Interviewer: The target is a phosphate transport regulator from Elusimicrobiota.

Target sequence: MFLPKEVKFFDLFDKQAENIVRAAAFYKKLVDNGDFTPENVREMHELEHYGDELTHTTINTLNETFITPFDREDILALANRLDDIVDGIYLISNRFHLYKIQKPTEFSRKLAATIESTTKALQKALASLRSNKNMKETLHQCVEINRLENEGDVLRDEAISSLFENEKDPLMVIKHKELYELAELVTDSCEHVANLVESILVKNN

Starting binder: DDDDDDDAKMFRYGLKMMRRRLEHGGDDDLDINLRFLLLVHRVFGPHDDDDADEFQDLAHRFRRRLRRQ

A model of the two together, with the target as the first chain:
């Protein structure tokens, strides 16, 4: 079975979005349970590795394709920015394990929930991007991703403020501050993808 | 049904989003941002006079900054 040239890029983006949502959901589960064991981090690493493979496939496909559904530079940027998301989720997961954090904070749980919501909105935005008939849905999700990123910013700042006020152990301050910052970077990476989707919509409408 | 209420919320969020982009300045993508604002207006549209006025103010400000480039 073959796929039209245009469809293969959208299929690759859909696969990566699905992988990102899986990674976010798994991360949420690990944060809720405090279960960053070597086995679970290894499973997260497999999701990151699959994401890296999808990214390389997208880039190789782009190099082999003369006619693309939209600007080649936007396809490349989209592939790289999507990869940043799953990379970030793995990085946080590995950091929890390395720091031996067994009781993630309530702020970490809230940030994980925000990450999960944001990645679901991102999946919808990418799925709807392949058809101009779905432009309202794509716009809806781009605006929603921006709102969720702003929530993540606020949560990160509140978490850091609470940390400096309430945590007495400077090593725990260092560890949790980094974890909060890494979590917000994931939602920020989702917003970067949304900004690319906005640009693609504008250029092609 | 509830489509009008959701459209109104999305329009307001979109306006807030574009207001922040305008106020933080120096954006090399002013044309893309204006086109995105116009797209948000076309798809969701204002549901009261205040939102319509805010849209007109934002569009005017983006156009004015584009003329200065």
């Amino acid at each position: 079975m073959f796929l039209p040239k245009e469809v293969k890029f959208f299929d690759l983006f859909d696969k990566q979005a699905e992988n990102i949502v899986r990674a976010a959901a798994f991360y949420k589960k690990l944060v809720d349970n405090g279960d960053f064991t070597p086995e679970n981090v290894r499973e997260m690493h497999e999701l990151e590795h699959y994401g890296d493979e999808l990214t390389h496939t997208t880039i190789n496909t782009l190099n082999e394709t003369f006619i693309t559904p939209f600007d080649r530079e936007d396809i490349l940027a989209l592939a790289n920015r999507l990869d940043d998301i799953v990379d970030g989720i793995y990085l946080i997961s590995n950091r929890f394990h390395l720091y031996k954090i067994q009781k993630p904070t309530e702020f970490s749980r809230k940030l994980a929930a925000t990450i999960e919501s944001t990645t679901k909105a991102l999946q919808k935005a990418l799925a709807s991007l392949r058809s101009n008939k779905n432009m309202k849905e794509t716009l809806h999700q781009c605006v929603e991703i921006n709102r969720l990123e702003n929530e993540g910013d606020v949560l990160r700042d509140e978490a850091i403020s609470s940390l400096f006020e309430n945590e007495k152990d400077p090593l725990m301050v260092i560890k949790h501050k980094e974890l909060y910052e890494l979590a917000e970077l994931v939602t920020d990476s989702c917003e970067h993808v949304a900004n690319l989707v906005e640009s693609i919509l504008v250029k092609n409408n | 049904d509830d489509d009008d209420d959701d459209d109104a919320k999305m329009f307001r969020y979109g306006l807030k989003m574009m207001r922040r982009r305008l106020e933080h300045g120096g954006d090399d993508d002013l044309d893309i941002n204006l086109r995105f604002l116009l797209l948000v207006h076309r798809v969701f549209g204002p549901h009261d006079d205040d939102d319509a006025d805010e849209f007109q103010d934002l569009a005017h400000r983006f156009r004015r900054r584009l003329r200065r480039q």

Every structure and binding outcome discussed here is a computational prediction, not a measurement.

What does the binder mutation D6E do in the first round?

Designer: Predicted binding is essentially unchanged. D6, in the binder's first helix, hydrogen-bonds to the target's H140. Glutamate carries the same charge on a longer side chain and rests against that histidine instead. The starting design remains the incumbent, the best so far, on which the next round builds.

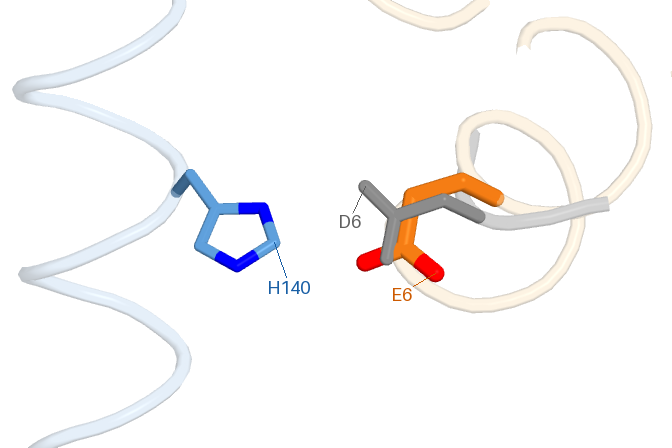
D6E beside target H140, with the old side chain in gray, the new one in orange and the target in blue. Dashes in these pictures mark polar contacts in a single prediction; some don't hold up in repeat predictions, and the text doesn't count them.

Interviewer: What about Y13W together with R20P?

Designer: That pair comes out behind in the prediction and is dropped. Y13 lies against target R147, while the larger tryptophan also reaches V143, N146 and N150 and hydrogen-bonds to N146. Proline gives up R20's faint contact with target N150. It also lacks the backbone NH that a helix relies on, so it may disturb the first helix, though the two effects can't be separated.

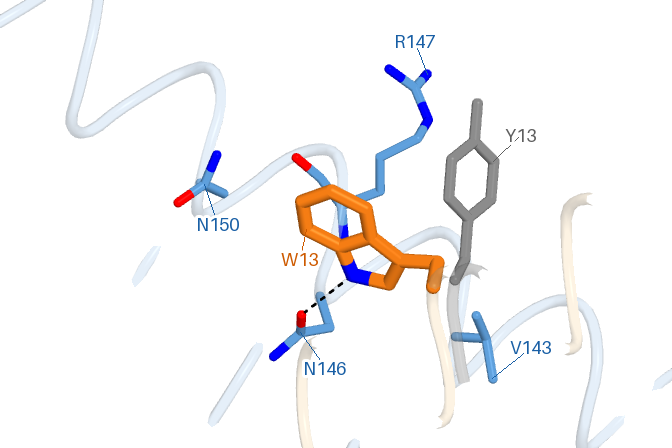
Y13W with target V143, N146, R147 and N150.

Interviewer: How do L39M and R42P fare in the second helix?

Designer: Predicted binding is reduced, so neither is kept. L39 sits against the target's hydrophobic M135, L139 and L201, and methionine exchanges L139 for V202. R42 only grazes target M135, and proline has no lasting contact. I suspect the cost of putting proline in a helix, but this round doesn't isolate it.

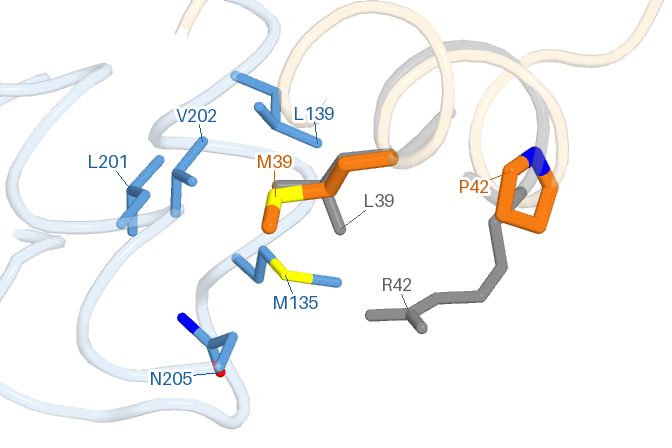
L39M and R42P with target M135, L139, L201, V202 and N205.

Interviewer: And K9R, in the first helix?

Designer: It comes out level in the prediction. K9 makes no consistent contact with the target, while arginine comes close to target R147. Neighboring positive charges offer no attraction, although no clear penalty appears either. Lysine stays.

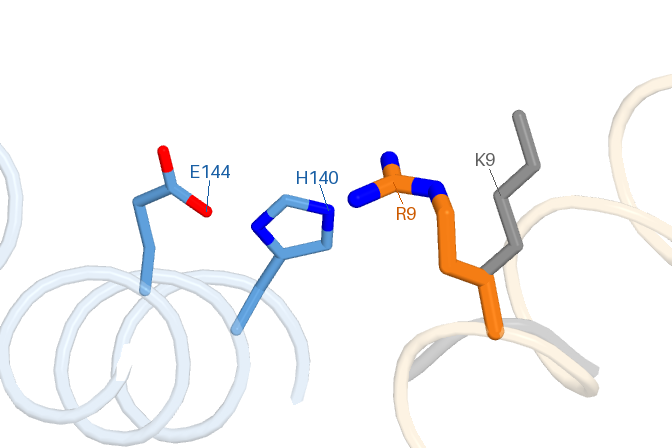
K9R with target H140 and E144.

Interviewer: What happens when R42E is paired with E54D?

Designer: Expected affinity stays about the same, and the incumbent stands. Position 42 loses its slight touch on target M135, and position 54, in the third helix, engages the target in neither form. R42 seems dispensable, which suggests that losing its side chain was not what hurt the earlier proline variant.

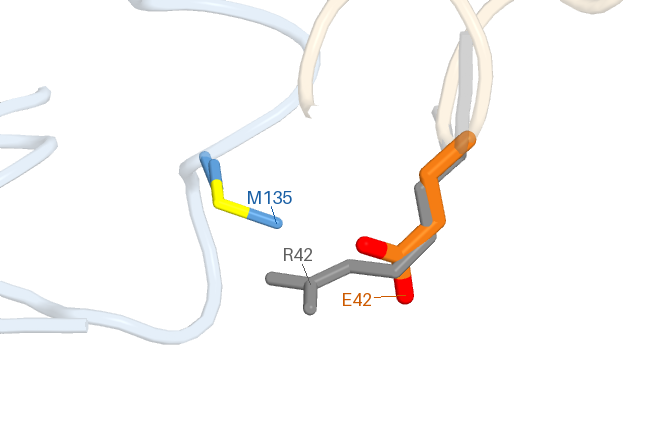
R42E near target M135.

Interviewer: What does M10I do?

Designer: Predicted binding is improved, making this the new incumbent. Both side chains reach from the first helix to target H140 and V143, so the contacts alone don't explain the gain. Isoleucine is branched near the backbone and less flexible than methionine, and may fill the same space while giving up less freedom of motion.

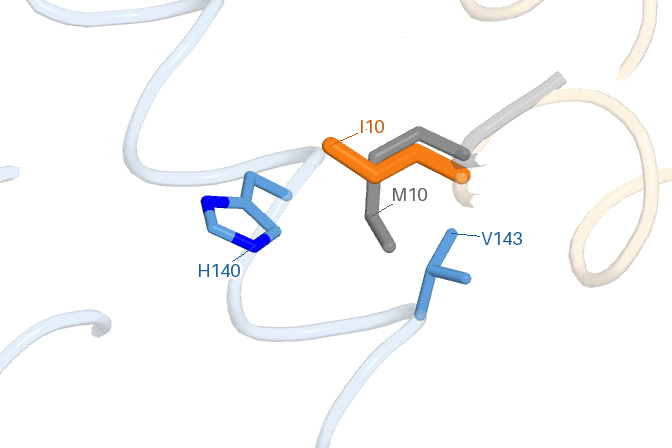
M10I against target H140 and V143.

Interviewer: How about I10M combined with A52D?

Designer: This is expected to reduce affinity, so I10 stays. The restored methionine touches target H140 but here misses V143, and binder L39 loses a contact it has in the incumbent, with target V202. Position 52, in the third helix, has no regular target partner either way. The result fits the preference for isoleucine just seen, though A52D could contribute.

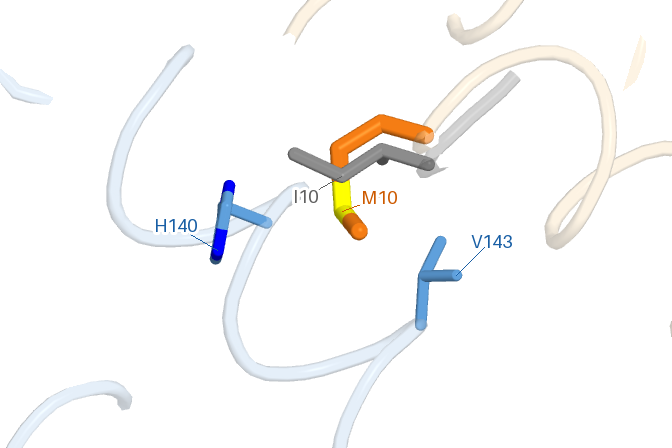
I10M with target H140 and V143.

Interviewer: What comes of Y13E with L58I?

Designer: The pair comes out ahead in the prediction, and both are carried forward. In the incumbent, Y13 lies against target V143 and R147, and glutamate keeps only R147. A negative charge plausibly suits that arginine, although no salt bridge is modelled. Elsewhere, binder R20 settles against target N150, and binder F36 gains target C142 and V143. Position 58, in the third helix, stays out of the interface but might affect how the helices fit together, so neither mutation can take sole credit.

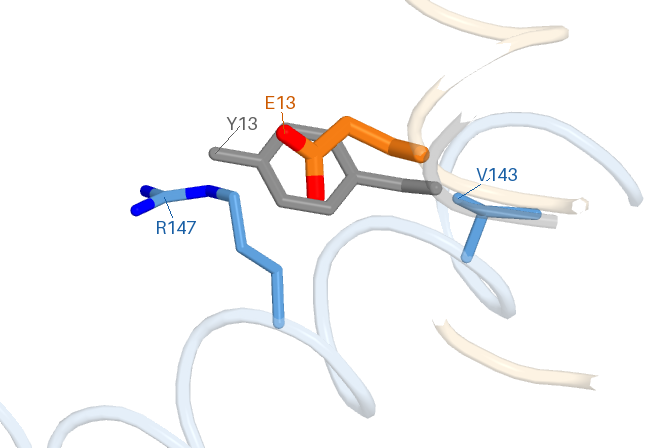
Y13E with target V143 and R147.

Interviewer: How does D6E behave on this incumbent?

Designer: Predicted binding is unchanged. D6 now has no stable contact with the target, and the longer glutamate merely brushes target H140, apparently too little to matter. The mutation is not retained.

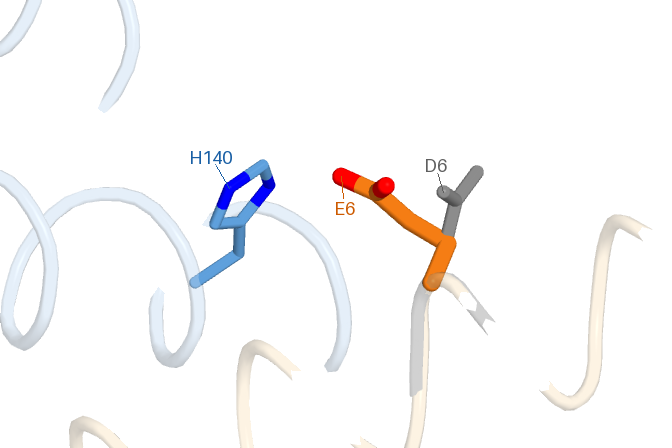
D6E near target H140.

Interviewer: And the same substitution in the second helix, D31E?

Designer: The prediction is about even, so D31 stays. Neither acid holds a contact with the target. Binder L39 picks up target M135, but that added hydrophobic contact brings no evident benefit.

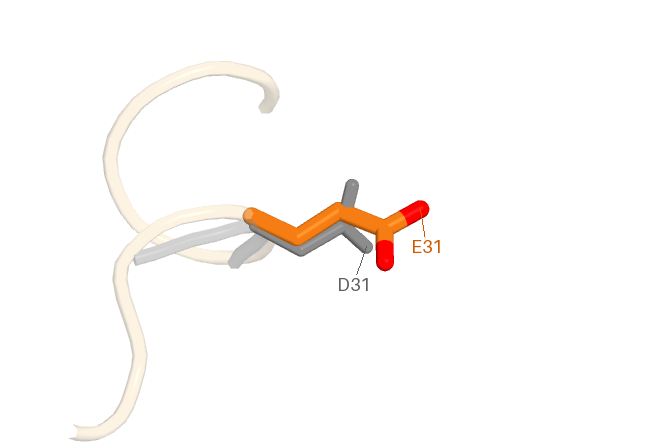
D31E, with no target residue near enough to be drawn.

Interviewer: What if D6E and K9R are made together?

Designer: Expected affinity hardly moves. E6 skims target H140, and neither lysine nor arginine at position 9 finds a lasting partner. These charge-preserving changes add no more together than they do separately, and both are set aside.

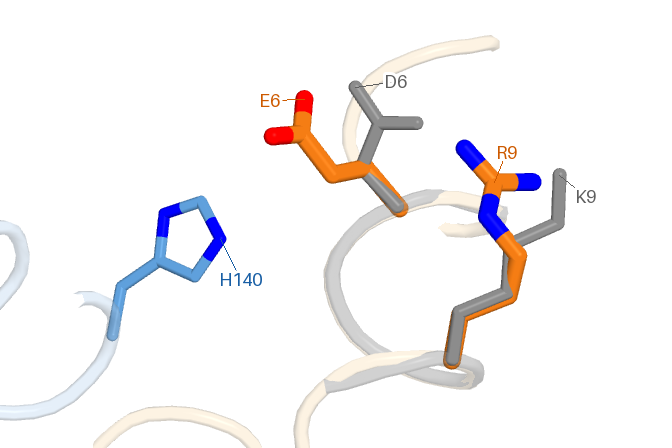
K9R and D6E with target H140.

Interviewer: And D6E with L38E?

Designer: That variant roughly ties in the prediction, leaving the incumbent in place. E6 again just reaches target H140. Position 38, in the second helix, makes no consistent target contact as leucine or glutamate, which may be why it tolerates a switch from hydrophobic to charged.

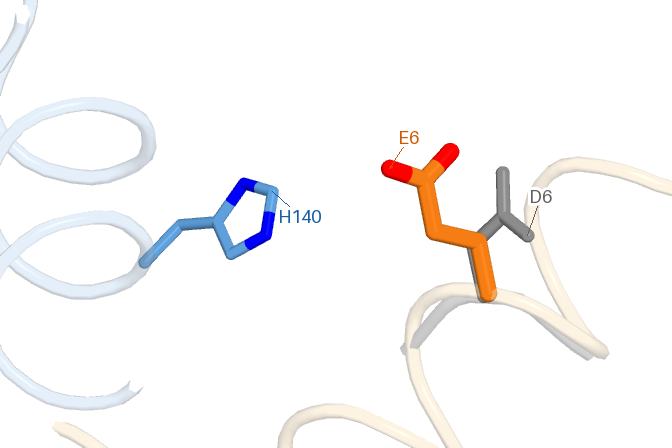
D6E alongside target H140.

Interviewer: What is the effect of M17F with F44W?

Designer: Predicted binding is greatly reduced, and both are discarded. In the first helix, M17 lies against target V143 and N146, whereas phenylalanine keeps N146 but trades hydrophobic V143 for charged E198. In the second helix, W44 meets the same target residues as F44: K136, L139 and H140.

The packing nearby changes too. Binder F36 leaves target C142 and V143 and gains V202, while binder L39 leaves target V202 and gains M135. My inference is that extra bulk disturbs the fit of the hydrophobic center, but either mutation, or both, could be responsible.

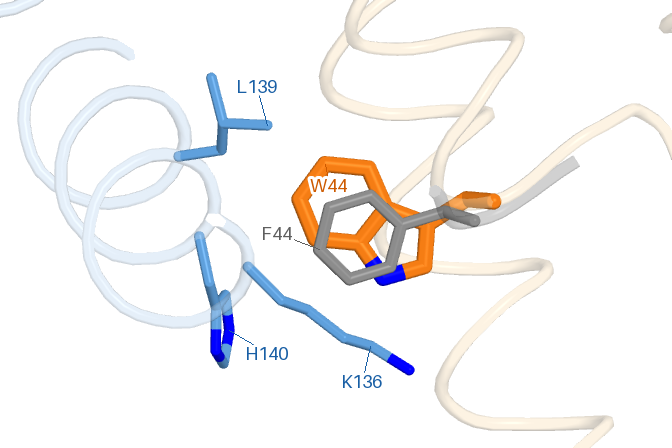
F44W with target K136, L139 and H140.

Interviewer: What does L39M do by itself?

Designer: It leaves predicted binding about where it is, and leucine stays. L39 contacts target L139 and V202, and methionine keeps both while adding L201. This patch seems to accept either nonpolar side chain. That points further toward proline as the trouble in the earlier L39M and R42P pair, although the incumbent has changed since.

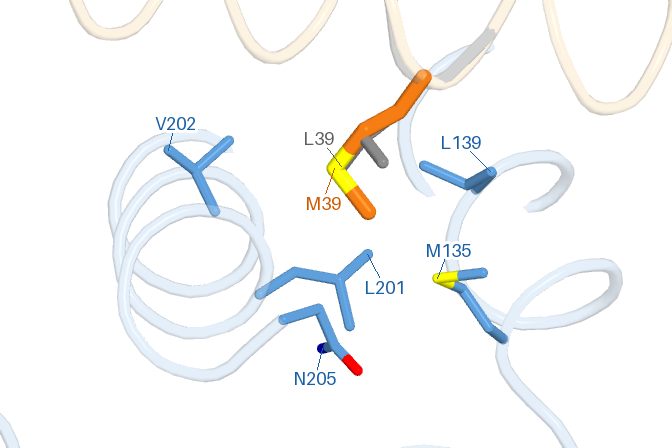
L39M with target M135, L139, L201, V202 and N205.

Interviewer: How does R21Q turn out?

Designer: It falls behind in the prediction, so arginine is retained. From the first helix, R21 forms salt bridges with target E191 and E198 and a hydrogen bond to N195. Glutamine is shorter and neutral, and only grazes target N146 and N195. Binder F36 also loses target C142. This acidic part of the target appears to favor arginine's reach and positive charge.

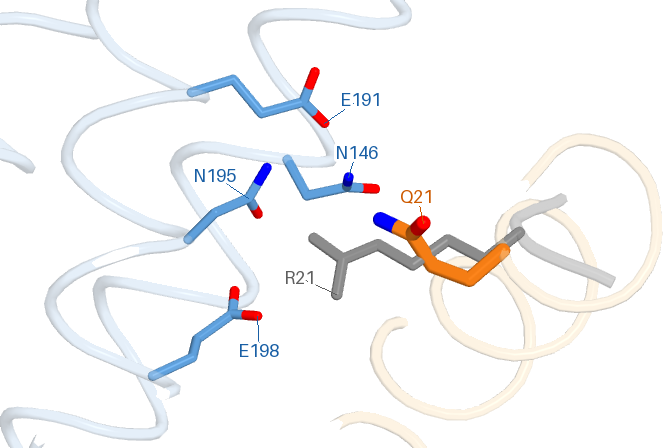
R21Q with target N146, E191, N195 and E198.

Interviewer: What about K9R alone on the current incumbent?

Designer: No real change in affinity is expected. Arginine makes a glancing contact with target H140 that lysine lacks, and binder L39 gains target M135. Position 9 seems peripheral, and K9 remains.

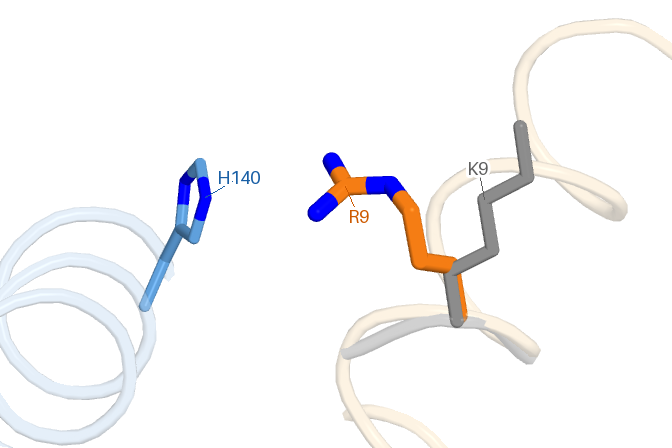
K9R near target H140.

Interviewer: And H24F?

Designer: Predicted binding is unchanged, and H24 is kept. Neither ring at this first-helix position stays in contact with the target, so the added hydrophobic surface apparently has nothing there to pack against.

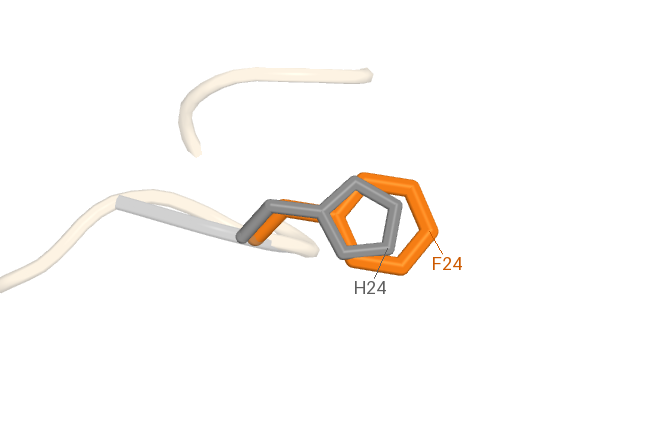
H24F, with no target residue close enough to show.

Interviewer: What happens with R21H and F36M together?

Designer: They are expected to reduce affinity and are not adopted. Histidine, short and mostly neutral, hydrogen-bonds to target E198 but loses arginine's salt bridges and its bond to N195. Methionine at 36 keeps target L139 and E198, gives up C142 and V143, and gains V202. Around them, binder M17 gains target E198, binder V40 gains target L139, and binder L39 trades target V202 for M135. Given R21Q, losing arginine could be explanation enough, so the effect of F36M alone is unknown.

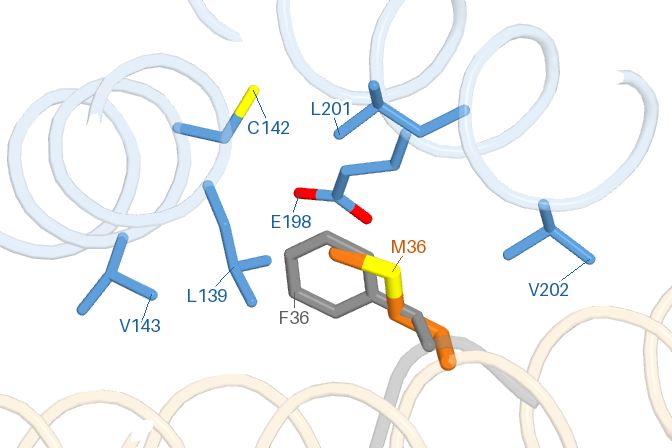
F36M with target L139, C142, V143, E198, L201 and V202.

Interviewer: Which design is best overall?

Designer: The incumbent carrying M10I, Y13E and L58I. It comes out far ahead of the start in the prediction, and its interface is modelled with confidence.

Final binder: DDDDDDDAKIFREGLKMMRRRLEHGGDDDLDINLRFLLLVHRVFGPHDDDDADEFQDIAHRFRRRLRRQ

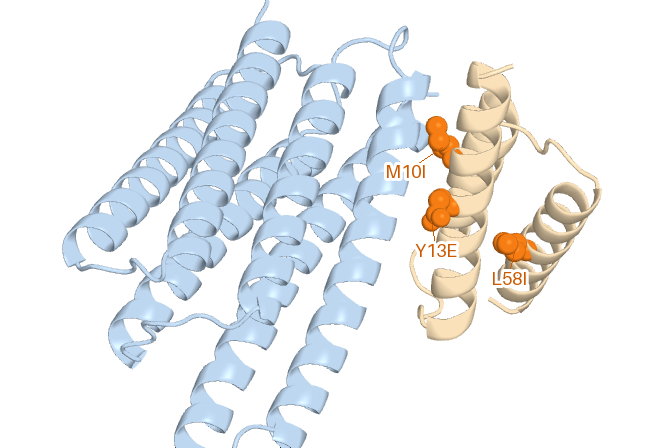
The whole final complex, with the target in pale blue, the binder in pale orange and the side chains that differ from the start as orange spheres.

Interviewer: So what does this target want from a binder?

Designer: The predictions favor a hydrophobic center presented by the binder's first two helices. In the first, isoleucine is preferred to methionine at position 10, beside target H140, and M17 covers target V143 and N146. In the second, F36 spans target L139, C142, V143 and E198, while leucine or methionine at 39 meets target L139 and V202. Binder V43 and F44 cover target K136 and L139, and binder I32 and R35 meet target S199 and V202, respectively, though none of those four is varied alone.

Around that center, the predictions favor complementary charge. The clearest case is arginine at 21, facing target E191, N195 and E198. The best design also pairs binder D7 with target K136, hydrogen-bonds binder R20 to target N146, and places binder E13 by target R147, a change whose benefit is seen only together with L58I.

They disfavor replacing R21 with a shorter, neutral residue. On the weaker evidence of paired mutations, they also argue against prolines in the contacting helices and against enlarging positions 17 and 44 together. The substitutions tried at 6, 9, 24, 31 and 38, at or beyond the rim of the interface, make little difference to predicted binding.